# Reading an antibody interface on a HicA family toxin

The target is a bacterial HicA family toxin from a type II toxin-antitoxin system: MPLKPLHFREVIRKLEAAGFEEISQKGSHVKFGKSTDEGTLTAIVPRYREITIGTLGSILRQAGISVEEFNAL

The starting binder is an antibody Fv: VH: QVQLVQSGAEVKKPGASVKVSCKAFGYTFTRSLIHWVRQAPGQGLEWVGWIKPYNGNTNYAQKFQGRVTMTRDTSISTAYMELSRLRSDDTAVYYCARAFSVEFGEEIWGQGTMVTVSS VL: DIQMTQSPSSVSASVGDRVTIACRASESVEEFLNWYQQRPGKAPQLLIYAADNLASGVPSRFSGSGSGTDFTLTINSLQPEDFATYYCQQFHKLPRTFGGGTKLEIK

Predicted structure:
């Protein structure tokens, strides 16, 4: 299943379900983190009504989440 | 309101098991991690592990690996922590906590469950 | 495991005082450090997250600073309700670990 644009609240919901927690908020951007054995994975989500596919791809790379896993959340 | 409500106090003998429940109210249970933290009487806090309610995946602190099992039942919004082969130094208050959520704000802790292990 | 060392283990202070509590990590935890307050008989409550962010509803007299291995919690103009035990917690690497706590007592 390919990625599609999403509202930031849906992106945040999926990150939280995957075990990410908010660790800071600056302006229109929220930073999320998930502790691992090797350190914290972080991802930054802009609070946009529509997160483009390009931005979503970047978020998933930062978070270490596959498109398949993300779409299933 | 958002809250986590835990099962009542337990008294156990060494070698037994205990299963503590943590029922979530006021938010979507599968949304956030549930952490388990314990505190022996008069002592500090110790992280036991977490469970992802969405899929049941867990991570345990190494010292509990092999003795702790965390599960959940999404149909009743409840997380469980079971600790086996209990010893006297497992005597503690056991807390569940929901991580901070953008939608709900605050990190929420259960009231704690006292587990006493005595011969 | 990352060891978290708090100092002092206890402090005696008066209402209105400024109190500083230190937390040192055995290796860099970057900014991934929380501070908790625990009143007797109660569950811990998050005060500061990710080193320097005030949690919702926490009075501005609390502040956090630091990064890497050295962190501080500062309470300006201590109030009666601030007499409690304070814990730092790193969340950079699993297992998440807490400091030993600092008990703040009325002088």
């Amino acid at each position: 299943m390919p990625l599609k644009p999403l509202h930031f609240r849906e992106v945040i919901r999926k990150l939280e379900a995957a075990g990410f927690e908010e660790i800071s908020q600056k302006g229109s951007h929220v930073k999320f983190g998930k502790s691992t054995d090797e350190g914290t994975l972080t991802a930054i989500v802009p609070r946009y009504r529509e997160i483009t596919i390009g931005t979503l791809g970047s978020i998933l790379r930062q978070a270490g989440i596959s498109v398949e896993e993300f779409n299933a959340l | 309101q958002v809250q986590l409500v835990q099962s009542g106090a337990e008294v156990k003998k060494p070698g037994a098991s205990v299963k503590v429940s943590c029922k979530a109210f006021g938010y979507t249970f599968t949304r956030s991690l549930i952490h388990w933290v314990r505190q022996a009487p008069g002592q500090g806090l110790e992280w036991v592990g977490w469970i992802k309610p969405y899929n049941g995946n867990t991570n345990y602190a190494q010292k509990f690996q092999g003795r702790v099992t965390m599960t959940r039942d999404t149909s009743i919004s409840t997380a469980y922590m079971e600790l086996s082969r209990l010893r006297s130094d497992d005597t503690a208050v056991y807390y569940c906590a929901r991580a901070f959520s953008v939608e709900f704000g605050e990190e929420i802790w259960g009231q704690g469950t006292m587990v006493t292990v005595s011969s | 495991d990352i060891q978290m060392t708090q100092s002092p283990s206890s402090v005696s202070a008066s209402v209105g005082d400024r109190v500083t509590i230190a937390c040192r990590a055995s290796e860099s935890v970057e900014e991934f450090l929380n501070w908790y307050q625990q009143r007797p008989g109660k569950a811990p409550q998050l005060l500061i997250y990710a080193a320097d962010n005030l949690a919702s509803g926490v009075p501005s007299r609390f502040s956090g600073s630091g990064s890497g291995t050295d962190f501080t919690l500062t309470i300006n103009s201590l109030q009666p309700e601030d007499f409690a035990t304070y814990y730092c917690q790193q969340f950079h690497k699993l297992p998440r670990t807490f400091g030993g706590g600092t008990k703040l007592e009325i002088k």

The site spans a helix carrying target R13, E16 and A17, a strand from target E21 to Q25, and the strands and connecting loop from target V30 to T42. The heavy chain mainly faces the helix and the acidic target residues E21 and E22. The light chain covers target I23 and the region from target S35 to T42.

Residues are numbered sequentially along each chain, and binder residues are marked heavy or light. Each variant is compared with the template, the best design so far. None of these binders has been made or tested, so all structures and binding effects are predictions.

## 1. Heavy N57->E

Should heavy N57->E be adopted, the target is predicted to be held more weakly. Neither side chain at this CDR-H2 position makes a steady target contact. Elsewhere, heavy R31 stops packing against target E16, light R96 loses its hydrogen bond to target S35, and heavy E107 comes near the like-charged target E21. The cost may therefore be indirect. The starting design remains the template.

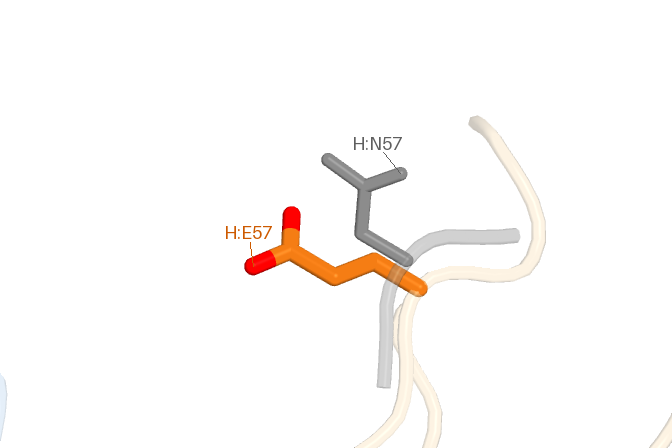
Heavy N57->E is shown with the old side chain gray and the new one orange; target residues, blue in close-ups, are too distant to appear here. Dashes in these pictures mark polar contacts in a single prediction; the text goes by what most predictions agree on, which may be fewer bonds.

## 2. Heavy S32->K

Predicted binding under heavy S32->K is improved. The serine in CDR-H1 only grazes target E16, whereas the longer, positive lysine forms salt bridges with both target E16 and E22. Heavy L33, F100 and V102 also gain packing along the target strand. These gains appear to outweigh lost backbone hydrogen bonds to target A17 and A72. The mutation is kept.

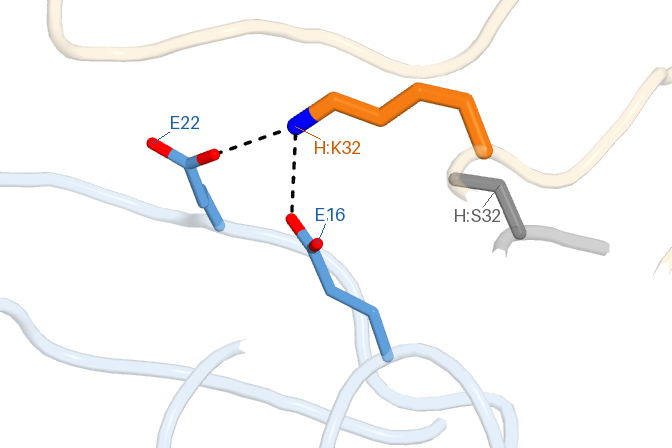
Heavy S32->K is shown with target E16 and E22.

## 3. Heavy V102->E

Where heavy V102->E is made, the computed affinity slips. The valine in CDR-H3 rests against target E22, S24, Q25 and V30. Glutamate keeps the backbone hydrogen bond to target E22 and gains a salt bridge with target R47, but gives up that packing. It also puts a negative charge beside target E22, which loses its bridge to heavy K32. The new ion pair probably cannot repay these costs, and the template keeps valine.

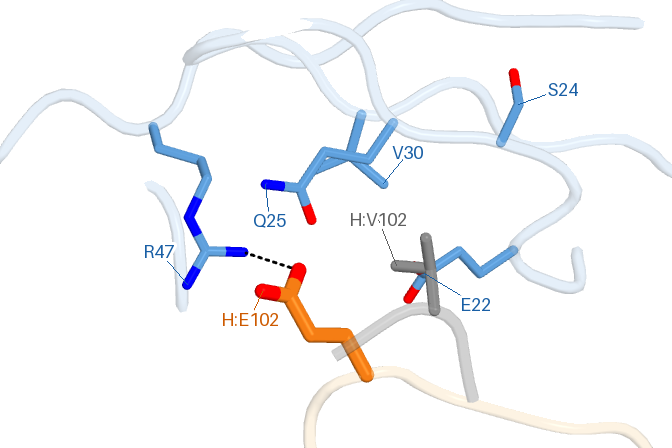
Heavy V102->E is shown with target E22, S24, Q25, V30 and R47.

## 4. Heavy K52->R

If heavy K52->R is introduced, the predicted verdict for binding is little change. Both CDR-H2 residues lie against target A18 and G19 and hydrogen-bond to the backbone of target A18. Arginine retains the positive charge and holds it near target K34, so it seems to offer no advantage. The template is unchanged.

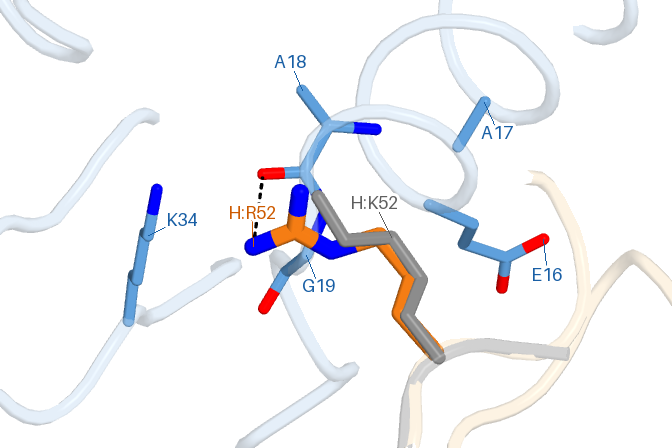
Heavy K52->R is shown with target A17, A18, G19 and K34.

## 5. Heavy N57->E

Built on the template that now carries heavy K32, the heavy N57->E variant is the stronger predicted binder. The position still has no steady target contact, while heavy L33 and K52 lose packing around target G19, so the contacts do not explain the gain. Notice that the same mutation ranks worse in variant 1: an effect can depend on its background. Heavy E57 joins the template.

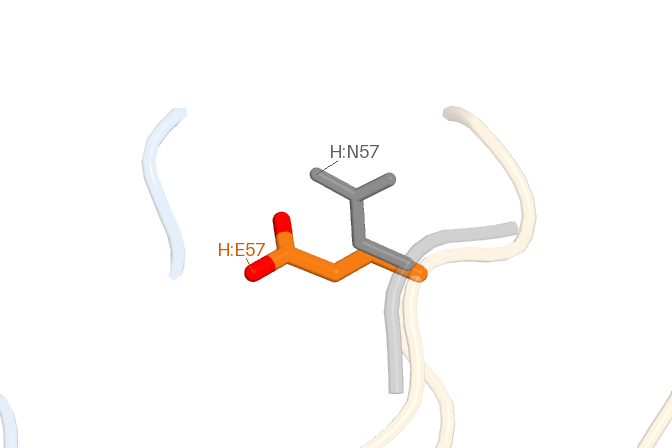
Heavy N57->E is shown with no target residue near enough to draw.

## 6. Heavy K52->N

The binder is changed by heavy K52->N, and modelled binding is enhanced. Asparagine keeps the hydrogen bond that lysine makes to the backbone of target A17 in this template, though not the packing there. Heavy L33 regains contact with target G19, and heavy E57 now forms a salt bridge with target K34. A short, neutral residue plausibly makes that pairing easier by removing a competing positive charge. The template now carries heavy K32, N52 and E57.

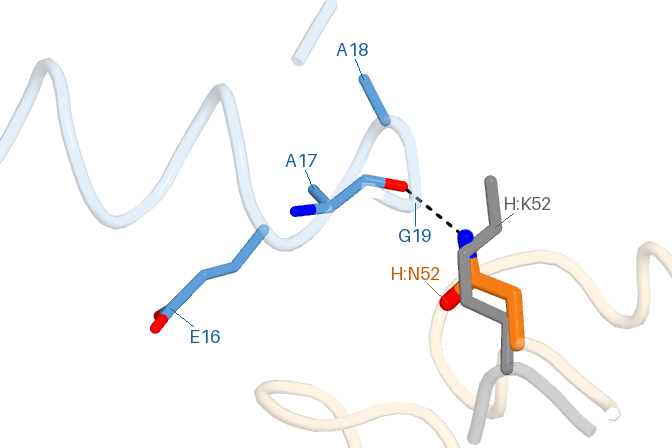
Heavy K52->N is shown with target E16, A17, A18 and G19.

## 7. Light E31->Y

Should light E31->Y be adopted, the target is expected to be held about as tightly. In CDR-L1, a salt bridge with target K31 becomes a hydrogen bond, which suggests that a neutral polar partner can serve here. The template keeps glutamate.

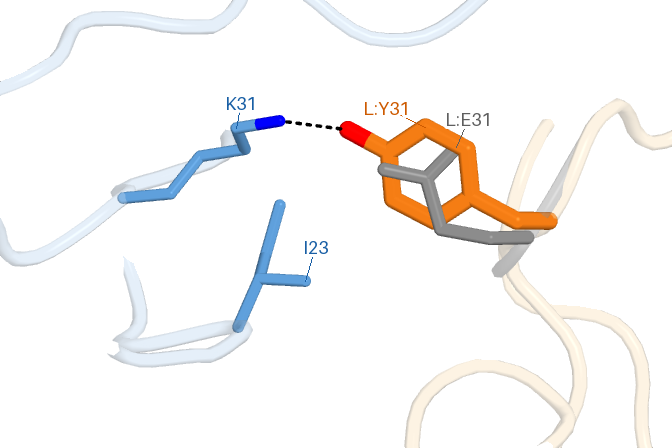
Light E31->Y is shown with target I23 and K31.

## 8. Heavy V102->I

Predicted binding under heavy V102->I is preserved. Like valine, isoleucine sits against target E22, S24 and Q25 and hydrogen-bonds to target E22 through its backbone. The extra carbon finds no new partner, and valine stays.

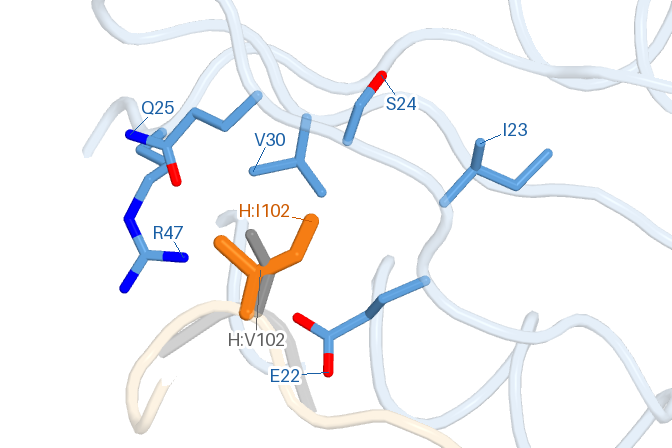
Heavy V102->I is shown with target E22 through Q25, V30 and R47.

## 9. Heavy V102->L

Where heavy V102->L is made, the computed affinity holds roughly steady. Leucine keeps the backbone hydrogen bond and the packing against target E22 and S24, but lets go of target Q25. That contact appears dispensable. The mutation is not carried forward.

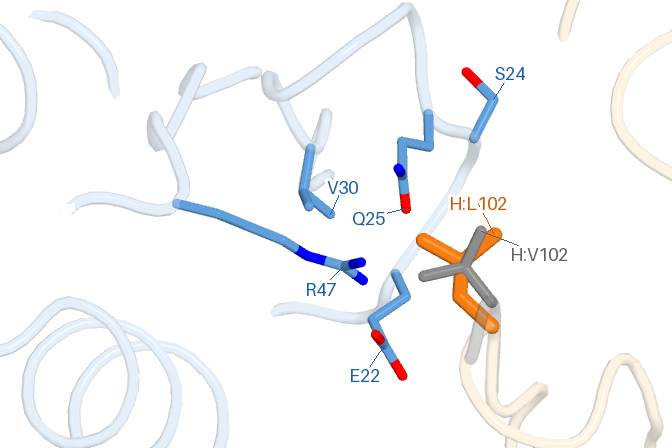
Heavy V102->L is shown with target E22, S24, Q25, V30 and R47.

## 10. Heavy S101->R

If heavy S101->R is introduced, the prediction for binding is no real change. Serine and arginine alike only brush target E22 from CDR-H3. Placing a positive charge near an acid does not guarantee a salt bridge. The template keeps serine.

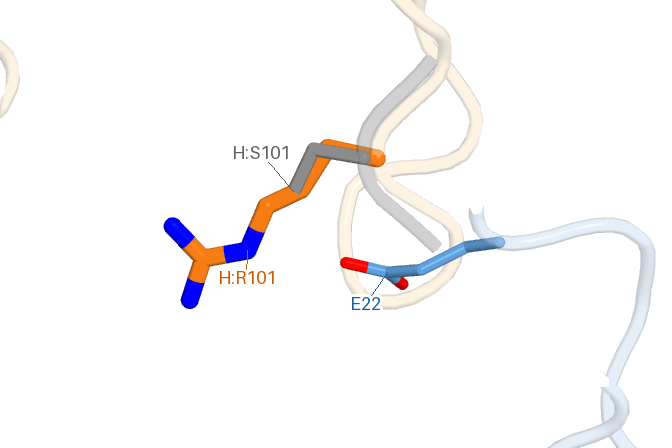
Heavy S101->R is shown with target E22.

## 11. Heavy V102->F

The heavy V102->F variant is predicted to bind neither more strongly nor more weakly than the template. The ring preserves valine's contacts and also reaches target V30. Taken with the other variants here, this suggests that nonpolar character matters more than size. Valine is retained.

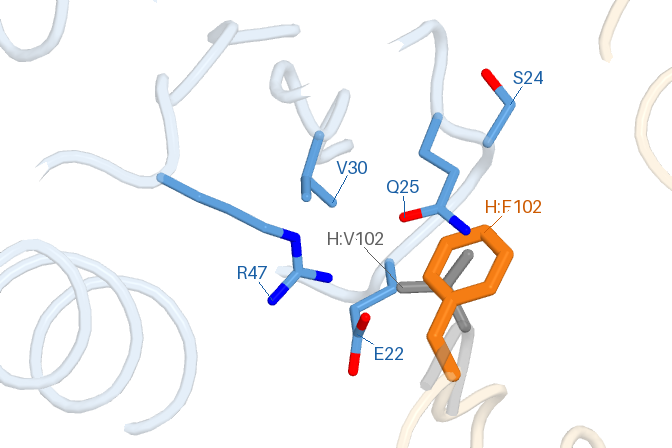
Heavy V102->F is shown with target E22, S24, Q25, V30 and R47.

## 12. Light L94->I

The binder is changed by light L94->I, with no net effect on modelled binding. Both CDR-L3 residues contact target S35 and T36, and isoleucine adds target D37. The backbone-to-backbone hydrogen bond with target T36 persists, which may explain the tolerance. Leucine stays.

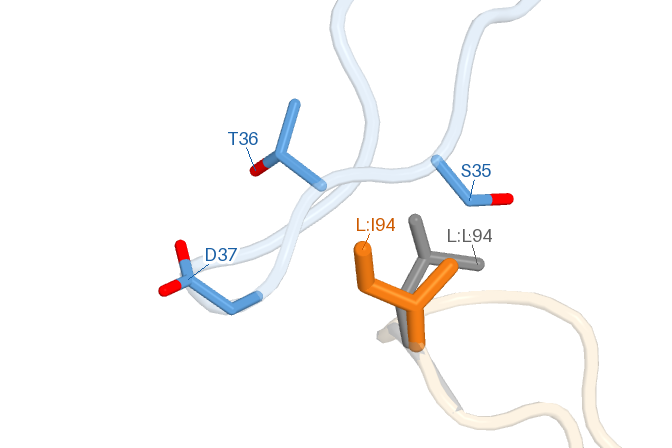
Light L94->I is shown with target S35, T36 and D37.

## 13. Heavy R31->K

Should heavy R31->K be adopted, the predicted hold on the target is much the same. Packing from this CDR-H1 position shifts from target R13 to E16, while the salt bridge with target E16 survives. Either positive side chain seems adequate, and the template keeps arginine.

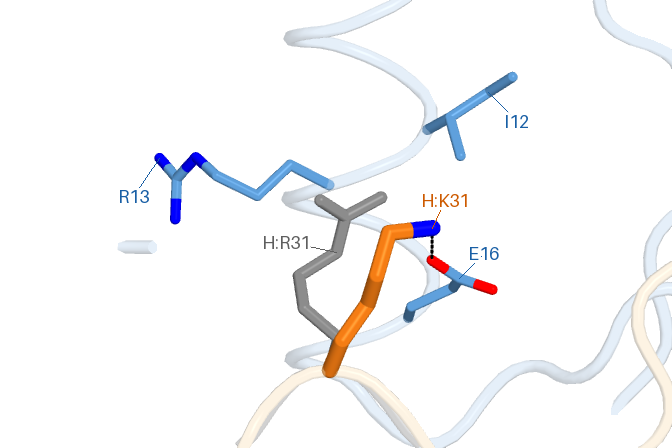
Heavy R31->K is shown with target I12, R13 and E16.

## 14. Light K93->Y

Computed binding under light K93->Y is maintained. The CDR-L3 lysine lies along target D37, E38 and G39, and tyrosine keeps the latter two contacts. Lysine forms no salt bridge with these acids, which may be why its charge is not missed. The template is unchanged.

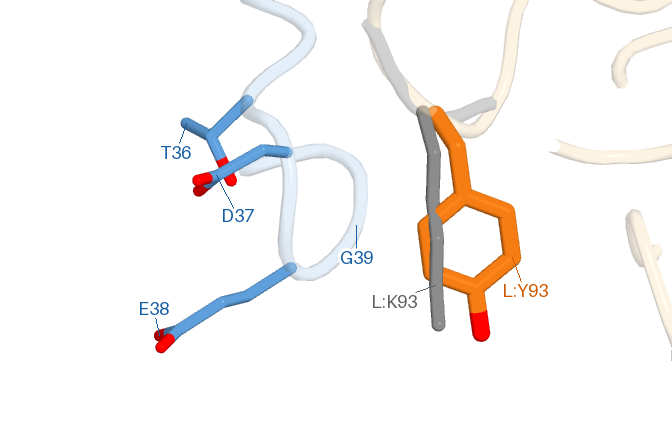
Light K93->Y is shown with target T36, D37, E38 and G39.

## 15. Light F91->L

Where light F91->L is made, predicted affinity is preserved. This CDR-L3 position loses its packing against target I23 and its backbone hydrogen bond to target T40, keeping the one to target S35. The contacts do not show why those losses cost so little. Phenylalanine stays.

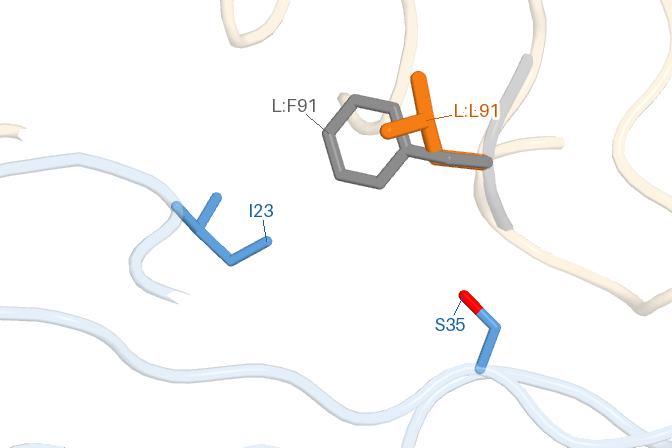
Light F91->L is shown with target I23 and S35.

## 16. Heavy Y54->F

If heavy Y54->F is introduced, binding is expected to stay about level. Either ring in CDR-H2 rests on target A17, so the hydroxyl appears to add little in this template. Tyrosine is retained.

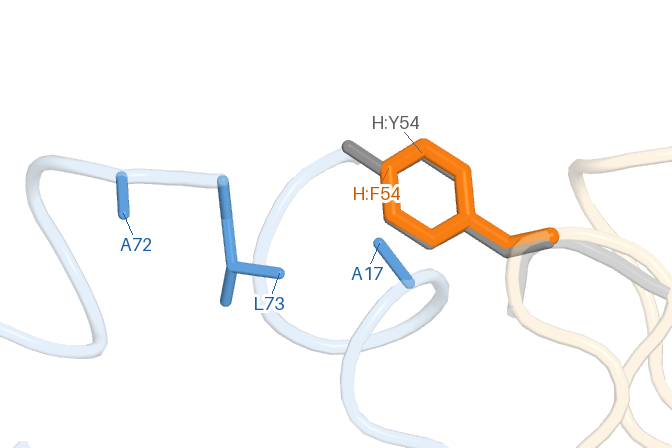
Heavy Y54->F is shown with target A17, A72 and L73.

## 17. Heavy F100->R

The heavy F100->R variant is modelled as about equal to the template in binding. In CDR-H3, packing against target E22 gives way to a salt bridge with it. However, heavy K32 loses its own bridge to that residue, and heavy A99 and V102 lose some packing while heavy S101 gains some. This looks like an exchange of partners with no net gain, and the mutation is not kept.

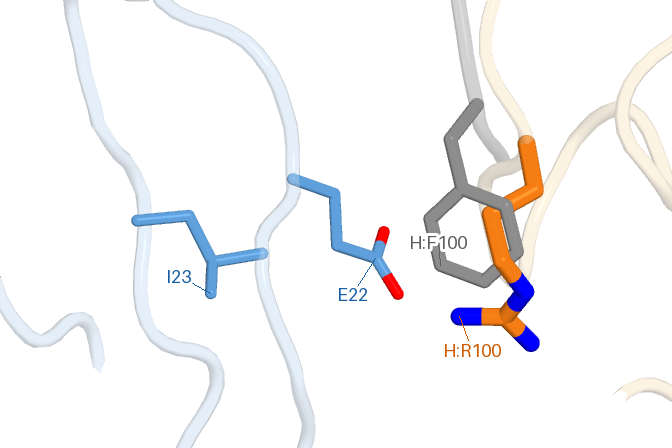
Heavy F100->R is shown with target E22 and I23.

## The resulting design

The best design combines heavy S32->K, heavy K52->N and heavy N57->E, and is predicted to bind far better than the start: VH: QVQLVQSGAEVKKPGASVKVSCKAFGYTFTRKLIHWVRQAPGQGLEWVGWINPYNGETNYAQKFQGRVTMTRDTSISTAYMELSRLRSDDTAVYYCARAFSVEFGEEIWGQGTMVTVSS VL: DIQMTQSPSSVSASVGDRVTIACRASESVEEFLNWYQQRPGKAPQLLIYAADNLASGVPSRFSGSGSGTDFTLTINSLQPEDFATYYCQQFHKLPRTFGGGTKLEIK

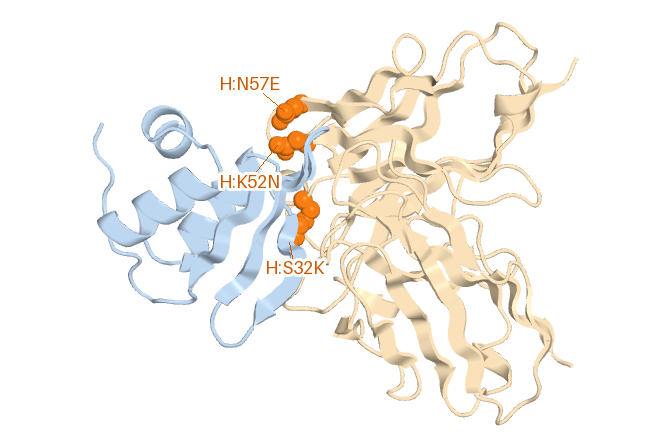
The whole complex is shown with the target pale blue, the binder pale orange and the side chains that differ from the start as orange spheres.

## What this target wants from a binder

The predictions favor charges placed where they can pair. Target E16 and E22 suit a lysine at heavy 32 that reaches both, with arginine or lysine at heavy 31. Near target K34, they favor glutamate at heavy 57 together with a small, neutral hydrogen-bonding residue at heavy 52. That glutamate helps only in the background containing heavy K32.

Heavy 102 is best kept nonpolar, anywhere from valine to phenylalanine in size, and heavy 54 accepts either ring tried. Heavy H35 and light R96 supply polar partners for target E21, while light H92 and L94 pair their backbones with target T40 and T36. Of these four, only light L94 is varied, so the importance of the others is inferred from structure. The light-chain mutations tried are all tolerated, without predicted gain.

The predictions argue against an acid at heavy 102, beside target E22. They also give no reward for arginine at heavy 100 or 101, where target E22 already has a partner in heavy K32.